# Editing a nanobody against an Mth938-like protein

The target was an Mth938-like domain-containing protein from Candidatus Mesenet.

Target sequence: MDITPIISDNKKIIDGYKEWCFIINNEEYKGSVIVFPERVVLFPELDINNMDHLLRFLNVETEVILVGTGAMHISPHLSVIDHIRKQSLSFEFMSTGAACRTYNVLLSEGRYVIAILMAI

Starting nanobody (VHH): QVQLVESGGGSVQAGGSLRLSCAASGTLSNIYALGWFRQAPGKEREGVAALSTDDGRTYYADSVKGRFTVSLDNAKNTVYLQMNSLKPEDTALYYCAASDWFAPNLLSERIVDYWGQGTQVTVSA

The predicted pose of the binder on its target:
Amino acid sequence: MDITPIISDNKKIIDGYKEWCFIINNEEYKGSVIVFPERVVLFPELDINNMDHLLRFLNVETEVILVGTGAMHISPHLSVIDHIRKQSLSFEFMSTGAACRTYNVLLSEGRYVIAILMAI
Amino acid sequence: QVQLVESGGGSVQAGGSLRLSCAASGTLSNIYALGWFRQAPGKEREGVAALSTDDGRTYYADSVKGRFTVSLDNAKNTVYLQMNSLKPEDTALYYCAASDWFAPNLLSERIVDYWGQGTQVTVSA
Repeated sequence: MDITPIISDNKKIIDGYKEWCFIINNEEYKGSVIVFPERVVLFPELDINNMDHLLRFLNVETEVILVGTGAMHISPHLSVIDHIRKQSLSFEFMSTGAACRTYNVLLSEGRYVIAILMAI
Repeated sequence: QVQLVESGGGSVQAGGSLRLSCAASGTLSNIYALGWFRQAPGKEREGVAALSTDDGRTYYADSVKGRFTVSLDNAKNTVYLQMNSLKPEDTALYYCAASDWFAPNLLSERIVDYWGQGTQVTVSA
């Protein structure tokens, strides 16, 4: 699909965040979320050390997966890192604020990006 | 509630300088962004300069970068906009703004929770 002449106004843009909350396209979400270009999933039980949580919504078109680890950057357990490495998965771990900024940039470049965001 | 009171507006010749002040009062502990927006006649309101109270990072619209400086005096709870090398295009009503959200784009009014009354800046050729 050529998205250059049509940038969907349905694309999910992260407007802001604060303790236990995100605003995405002027809609408030209380808790951790998974943000796709086309939808947002509330996931309050999100655990970055649970590979099933990280992989639950992944699809073959995903180019980059950003993981916001909360107020500060936190590396997941080594078992998660090893699994990611062995499967050649493109996960990038960073603070939730950095993930929000990076998601919006990548989305504006036309990339299919997913943001898995722990609330801060 | 947060109250924002601007001052320092006025008329100046092109090339001149002005310093705007915004005194913030009320419940400020959850204010994570402070900044300035402006609205010229017949134009949409646009972000000018902002700062993050968390890390002190500053953001500027391209049209003012290098000429304007935003700063915060924590002791006085006052945010300033130093405007140098003013141009007629800078003529606008300038609003102080505050937000209790962290934002990827601090110059977006989507996350603004509190507005001041505005102070007029007029730059003559």

The site on the target comprised strand residues D15 to K18, C21 to I23 and E28, a helical patch including C100, R101 and N104, and loop residues such as I14, N25 and I120. The starting binder met it mainly through CDR3. Numbering runs sequentially along each chain and follows no antibody scheme.

All structures and outcomes here were predicted by modelling, and none was checked by experiment. Each round edited the incumbent, meaning the best binder so far, and was judged against it.

## CDR1 and CDR3 along the target's strands

Round 1, I to A at position 111 in CDR3, was predicted to be deleterious. The isoleucine had rested against target D15, and with alanine the binder could not be placed reliably. A lone methyl group was probably too short to cover that surface.

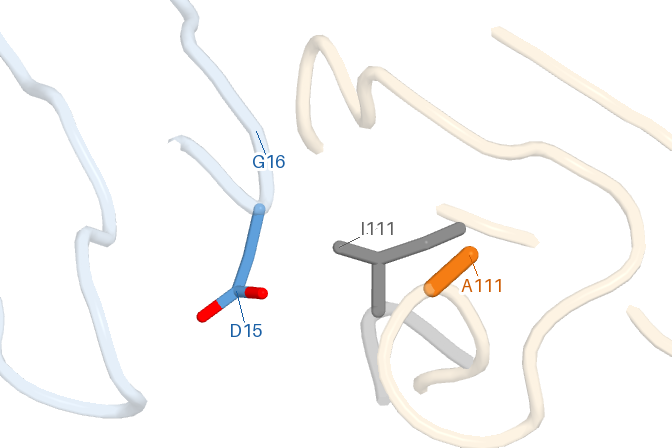
I to A at position 111, laid onto the earlier pose, with the old side chain in gray, the new one in orange and target D15 and G16 in blue. The close-ups each come from a single predicted structure, whose polar contacts are dashed; the description keeps to bonds found in a majority of the models.

Round 2, Y to K at position 32 in CDR1, brought a large predicted gain and became the incumbent. The tyrosine had made no consistent contact, whereas the lysine lay against target K18 and formed a salt bridge with target E19. Binder D100 lost its own salt bridge to target K18, but the new charge pairing apparently outweighed that.

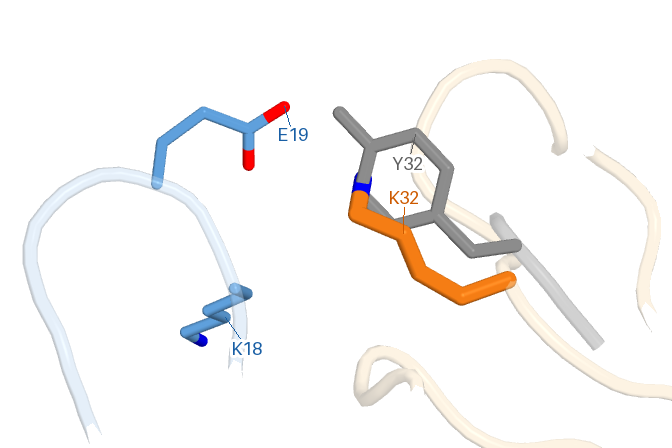
Y to K at position 32, with target K18 and E19.

Round 3 combined three CDR3 edits: W to M at position 101, F to A at position 102 and I to N at position 111. The modelled interaction got much weaker. Binder W101 had covered target G16 to K18, C21 to I23 and E28, while binder F102 had met target Y17 and I120, and binder I111 target D15. The variant had no dependable pose, and the damage could not be assigned to any one edit.

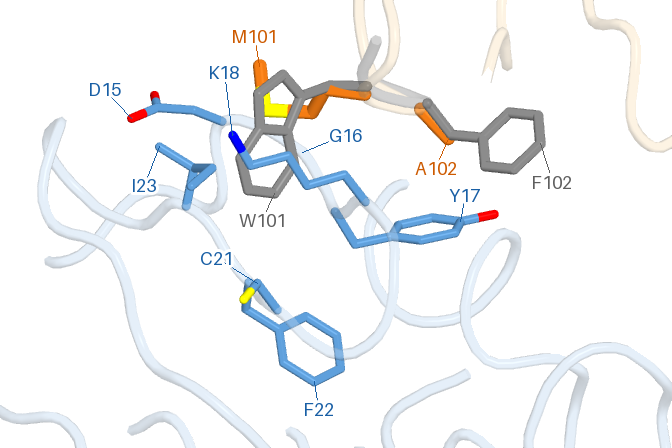
W to M at position 101 and F to A at position 102, with target D15 to K18 and C21 to I23.

In round 4, I to V at position 111 was predicted to be beneficial and was carried forward. Valine kept the contact with target D15 and added target I23. Elsewhere, binder Y59 met target R101 and binder N105 hydrogen-bonded to target N104, while binder P104 left target I14. A smaller but still branched side chain may have let the loop settle more snugly.

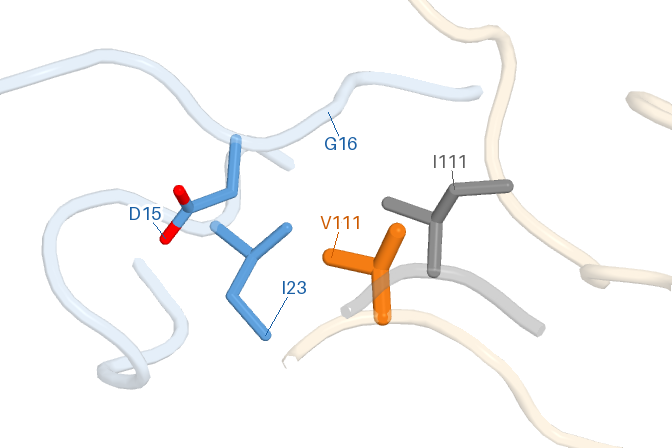
I to V at position 111, with target D15, G16 and I23.

Round 5 changed W to F at position 101, for a large predicted loss. Tryptophan's broad contact across the target's strands gave way to an uncertain placement of the binder. Aromatic character alone seemed insufficient, perhaps because a single ring covers less surface than the fused indole.

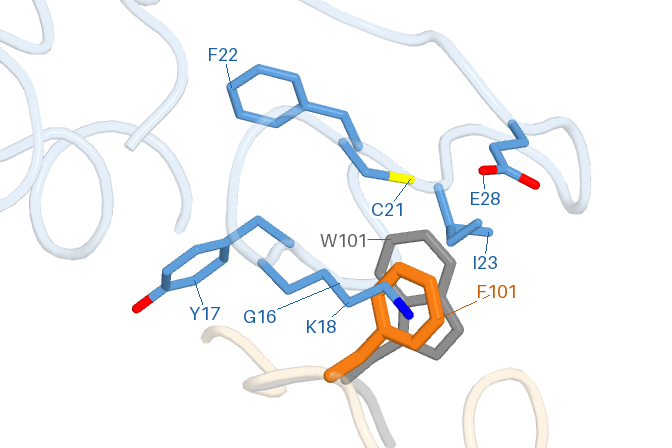
W to F at position 101, with target G16 to K18, C21 to I23 and E28.

Round 6, D to S at position 113 in CDR3, weakened the modelled interaction. Neither residue touched the target consistently, so direct contacts did not explain this. The contacts gained in round 4 disappeared and binder P104 returned to target I14, suggesting an indirect effect on how the loop sat.

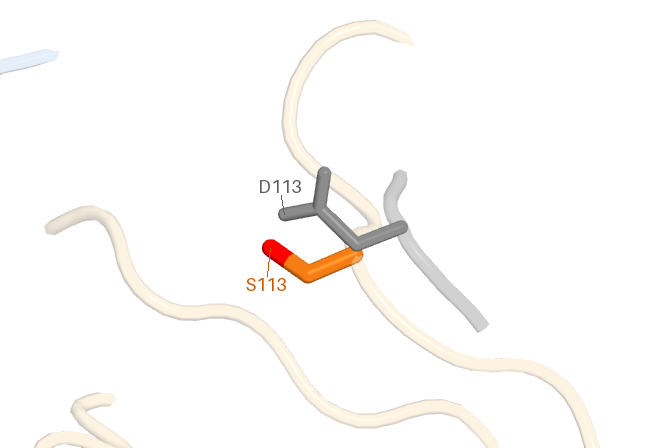
D to S at position 113, with no target residue near enough to draw.

In round 7, F to R at position 102 was predicted to be strongly deleterious. Arginine preserved the backbone hydrogen bond to target Y17 and still lay against target Y17 and I120. However, the binder shifted, parting its K32 from target K18 and E19 and its Y59 from target R101. The cost may have come from accommodating a charged, flexible chain where a nonpolar ring had been.

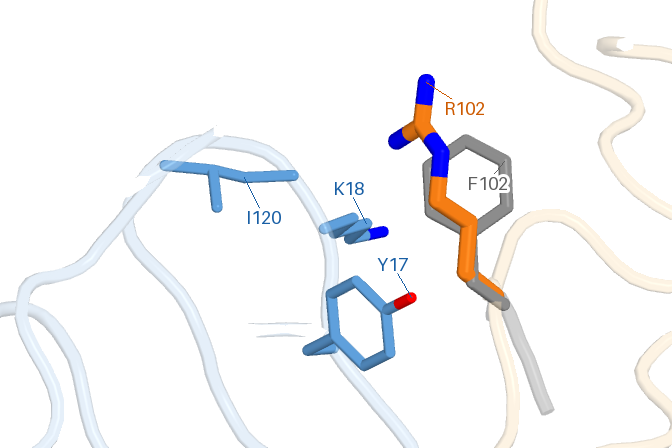
F to R at position 102, with target Y17, K18 and I120.

## The helical patch and the rim of the site

Round 8, P to M at position 104 in CDR3, gave a predicted loss. Like proline, methionine touched target D15, Y17, C100 and R101. It also made a backbone hydrogen bond with target D15, plausibly through the amide hydrogen that proline lacks. Yet the pose moved and binder K32 lost target K18 and E19, which may have outweighed both the new bond and the separation of binder R57 from the like-charged target R101.

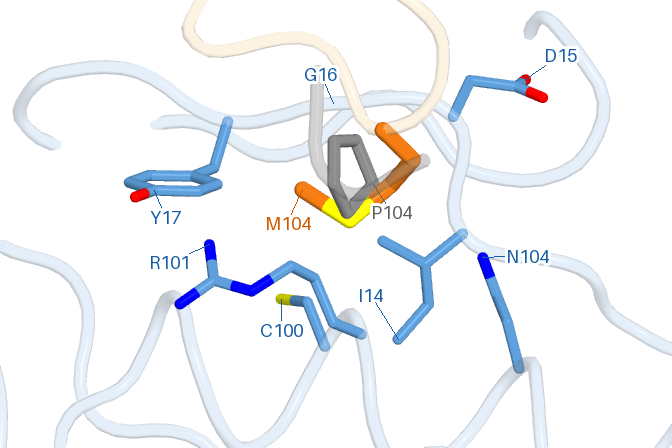
P to M at position 104, with target I14 to Y17, C100, R101 and N104.

Round 9, D to E at position 100 in CDR3, was predicted to be neutral and was not kept. Both acids only grazed target K18, so the extra methylene gained no salt bridge in this setting.

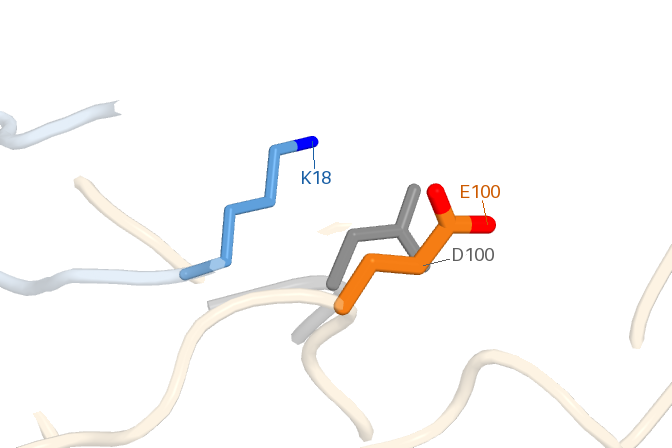
D to E at position 100, with target K18.

Round 10 joined T to I at position 58 and Y to R at position 59, both in CDR2, with L to R at position 106 in CDR3. The modelled interaction was essentially unchanged, and the incumbent stayed. Position 58 made no steady contact either way. Binder R59 put a positive charge near target R101, where tyrosine had rested, and binder R106 only brushed target I3 and T4, where leucine had leaned on T4.

Gains elsewhere may have compensated: binder D54 met target Y17 and formed a salt bridge with target R101, whose backbone also hydrogen-bonded to binder N105.

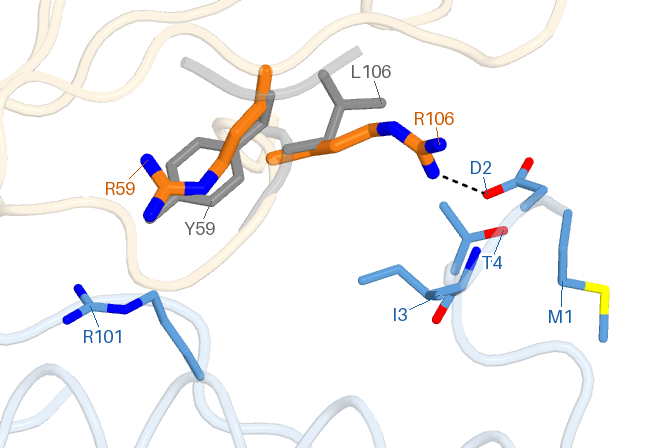
Y to R at position 59 and L to R at position 106, with target M1 to T4 and R101.

## Around target D15 and Y17

In round 11, V to N at position 111 caused a large predicted loss. Valine had sat against target D15 and I23, while the asparagine variant found no reliable pose. Since the two residues are similar in size, polarity or the missing beta branch was the likelier problem.

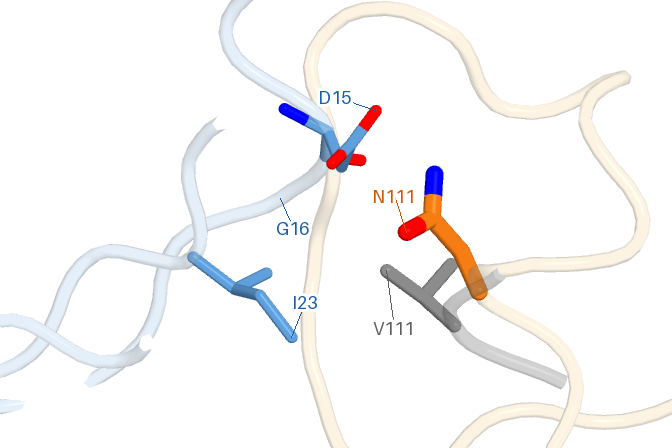
V to N at position 111, laid onto the earlier pose, with target D15, G16 and I23.

Round 12, P to Q at position 104, made the modelled interaction far weaker. Proline had spanned target D15 and Y17 and the helical C100 and R101, but with glutamine the complex was too uncertain to interpret. Glutamine may have given up proline's rigidity without supplying methionine's nonpolar surface.

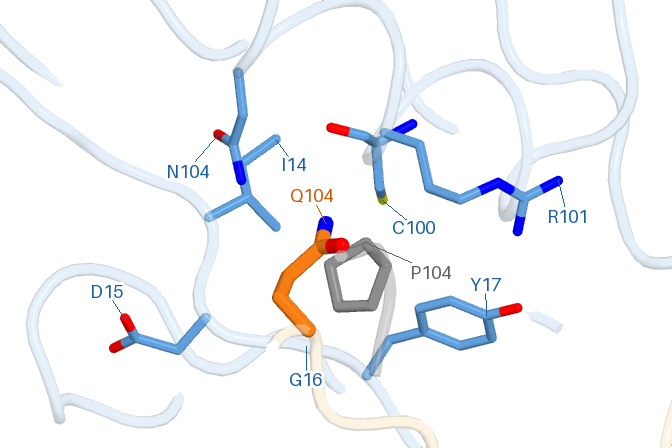
P to Q at position 104, with target I14 to Y17, C100, R101 and N104.

Round 13, F to S at position 102, was predicted to be highly deleterious. Serine retained the backbone hydrogen bond and contact with target Y17 but no longer reached target I120. Binder K32, Y59 and N105 also lost contacts with target K18, R101 and N104, respectively. The backbone bond apparently could not stand in for the ring's bulk.

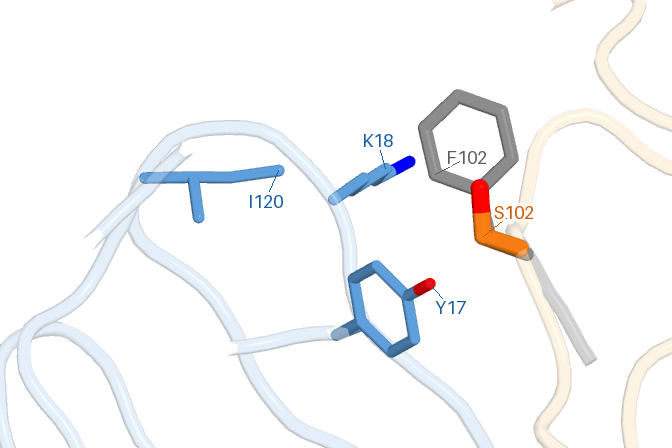
F to S at position 102, with target Y17, K18 and I120.

Round 14 combined D to S at position 54 and T to S at position 58, both in CDR2, with P to R at position 104. The result was a predicted loss. Position 54 gave up a hydrogen bond to target Y17, and position 58 still made no lasting contact. Binder R104 touched target I13 and gained a salt bridge and backbone hydrogen bond with target D15, but lacked proline's contacts with target Y17, C100 and R101.

As the pose shifted, binder D113 paired with target K18 and binder K32 lost target K18 and E19. The new salt bridges seemingly did not repay the losses, though no edit was isolated.

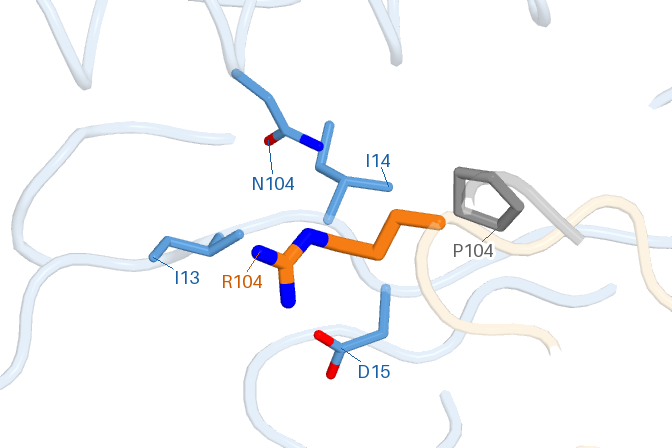
P to R at position 104, with the old binder laid onto the new pose beside target I13 to D15 and N104.

In round 15, W to L at position 101 sharply weakened the modelled interaction. Leucine reached target Y17, K18 and I23 but not G16, C21, F22 or E28, and the binder shifted. Together with round 5, this suggested a need for tryptophan's broad, flat surface beyond simple hydrophobicity.

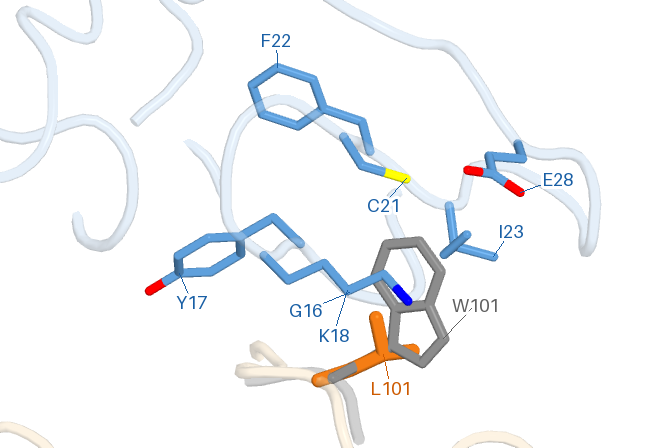
W to L at position 101, with target G16 to K18, C21 to I23 and E28.

## Across the CDR3 loop

Round 16 changed F to L at position 102, L to Q at position 106 and V to S at position 111, giving a large predicted loss. The old side chains had touched target Y17 and I120, T4, and D15 and I23, respectively, and the variant could not be positioned with confidence. A polar residue at 111 echoed round 11, but any of the edits could have contributed.

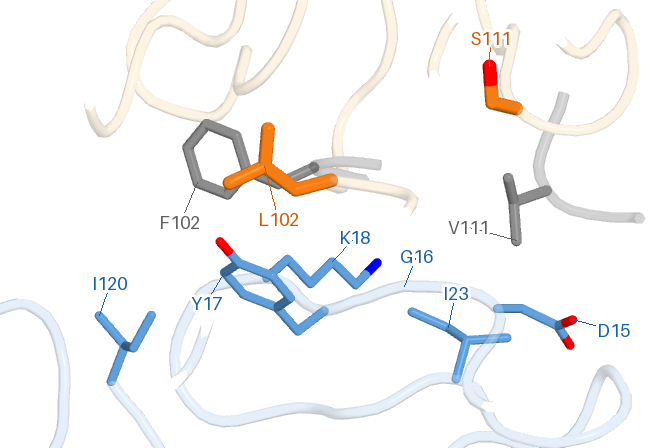
F to L at position 102 and V to S at position 111, with target D15 to K18, I23 and I120.

Round 17 combined D to E at position 100, P to M at position 104 and D to S at position 113. The set was predicted to be beneficial and became the incumbent. Binder E100 formed a salt bridge with target K18, which aspartate had only grazed. Binder M104 kept proline's contacts and added the backbone hydrogen bond to target D15, while position 113 remained without a steady partner.

The pose shifted, bringing binder R110 against target D15 and taking binder R57 away from the like-charged target R101. Binder K32 lost its contact with target K18, as did binder Y59 with target R101. Singly, these edits had been predicted to be neutral or deleterious, so they appeared to cooperate, perhaps because the shift put the longer acid within reach of its partner.

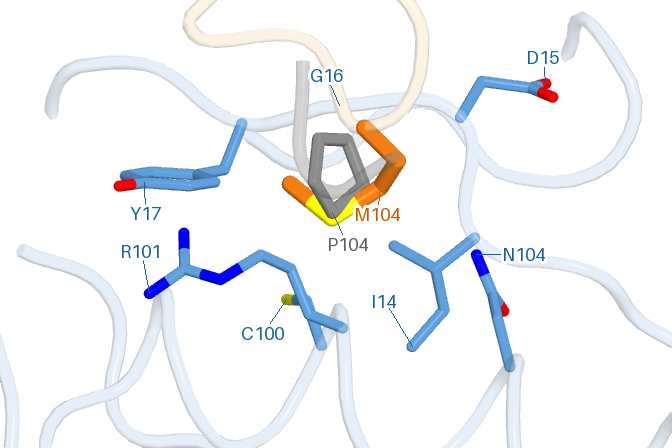
P to M at position 104, with target I14 to Y17, C100, R101 and N104.

Round 18 joined N to S at position 30 in CDR1 with F to R at position 102 and L to P at position 106. It was predicted to be neutral, and the incumbent stayed. Positions 30 and 106 had no consistent contacts before or after. Binder R102 kept the backbone bond and contact with target Y17, and exchanged target I120 for a salt bridge with target E19. That bridge, absent in round 7, may explain why arginine was tolerated here, although the surrounding sequence also differed.

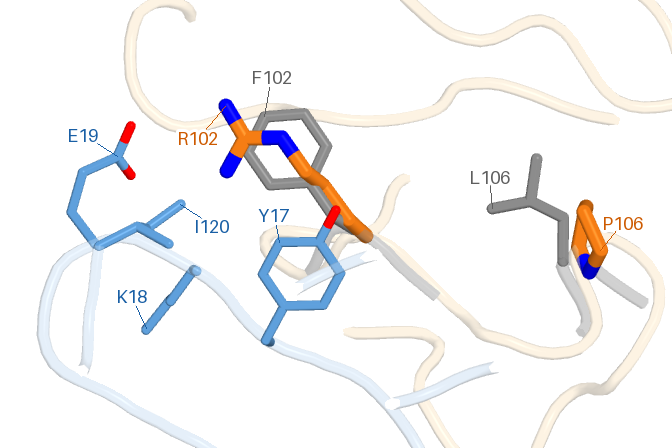
F to R at position 102 and L to P at position 106, with target Y17 to E19 and I120.

## The interface as a whole

The best design came from round 17, with a confidently modelled interface and a large predicted gain over the start. It carried Y to K at position 32, D to E at position 100, P to M at position 104, I to V at position 111 and D to S at position 113.

Final sequence: QVQLVESGGGSVQAGGSLRLSCAASGTLSNIKALGWFRQAPGKEREGVAALSTDDGRTYYADSVKGRFTVSLDNAKNTVYLQMNSLKPEDTALYYCAASEWFAMNLLSERVVSYWGQGTQVTVSA

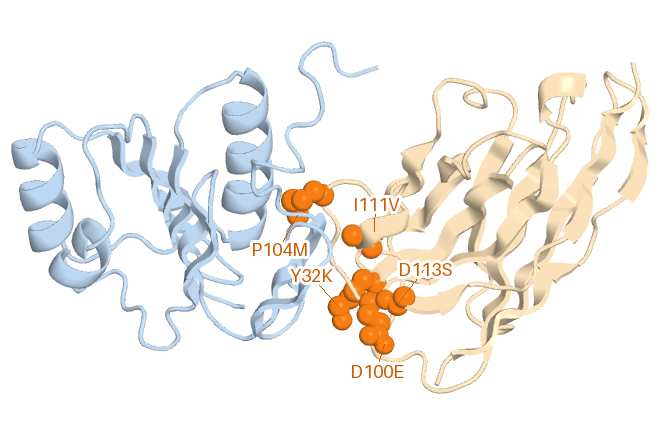
The final complex, with the target in pale blue, the binder in pale orange and side chains that differ from the start as orange spheres.

The predictions favored an interface carried by CDR3, with tryptophan at binder position 101 spread across the target's strands. They favored phenylalanine at 102 against target Y17 and I120, and a compact, branched, nonpolar valine at 111 beside target D15. At 104, between the strands and the helical patch, they favored proline or, better still, methionine accompanied by binder E100 and S113.

Around this core, the predictions favored complementary charges: binder E100 with target K18 and binder R110 with target D15. Lysine at binder position 32 gave a large predicted gain when it paired with target E19, although it was not among the final design's main contacts.

The edits to avoid, by these predictions, were smaller side chains at 101, serine at 102, glutamine at 104, and alanine or asparagine at 111. Arginine at 102 was also a risk, tolerated only in a design where it reached target E19.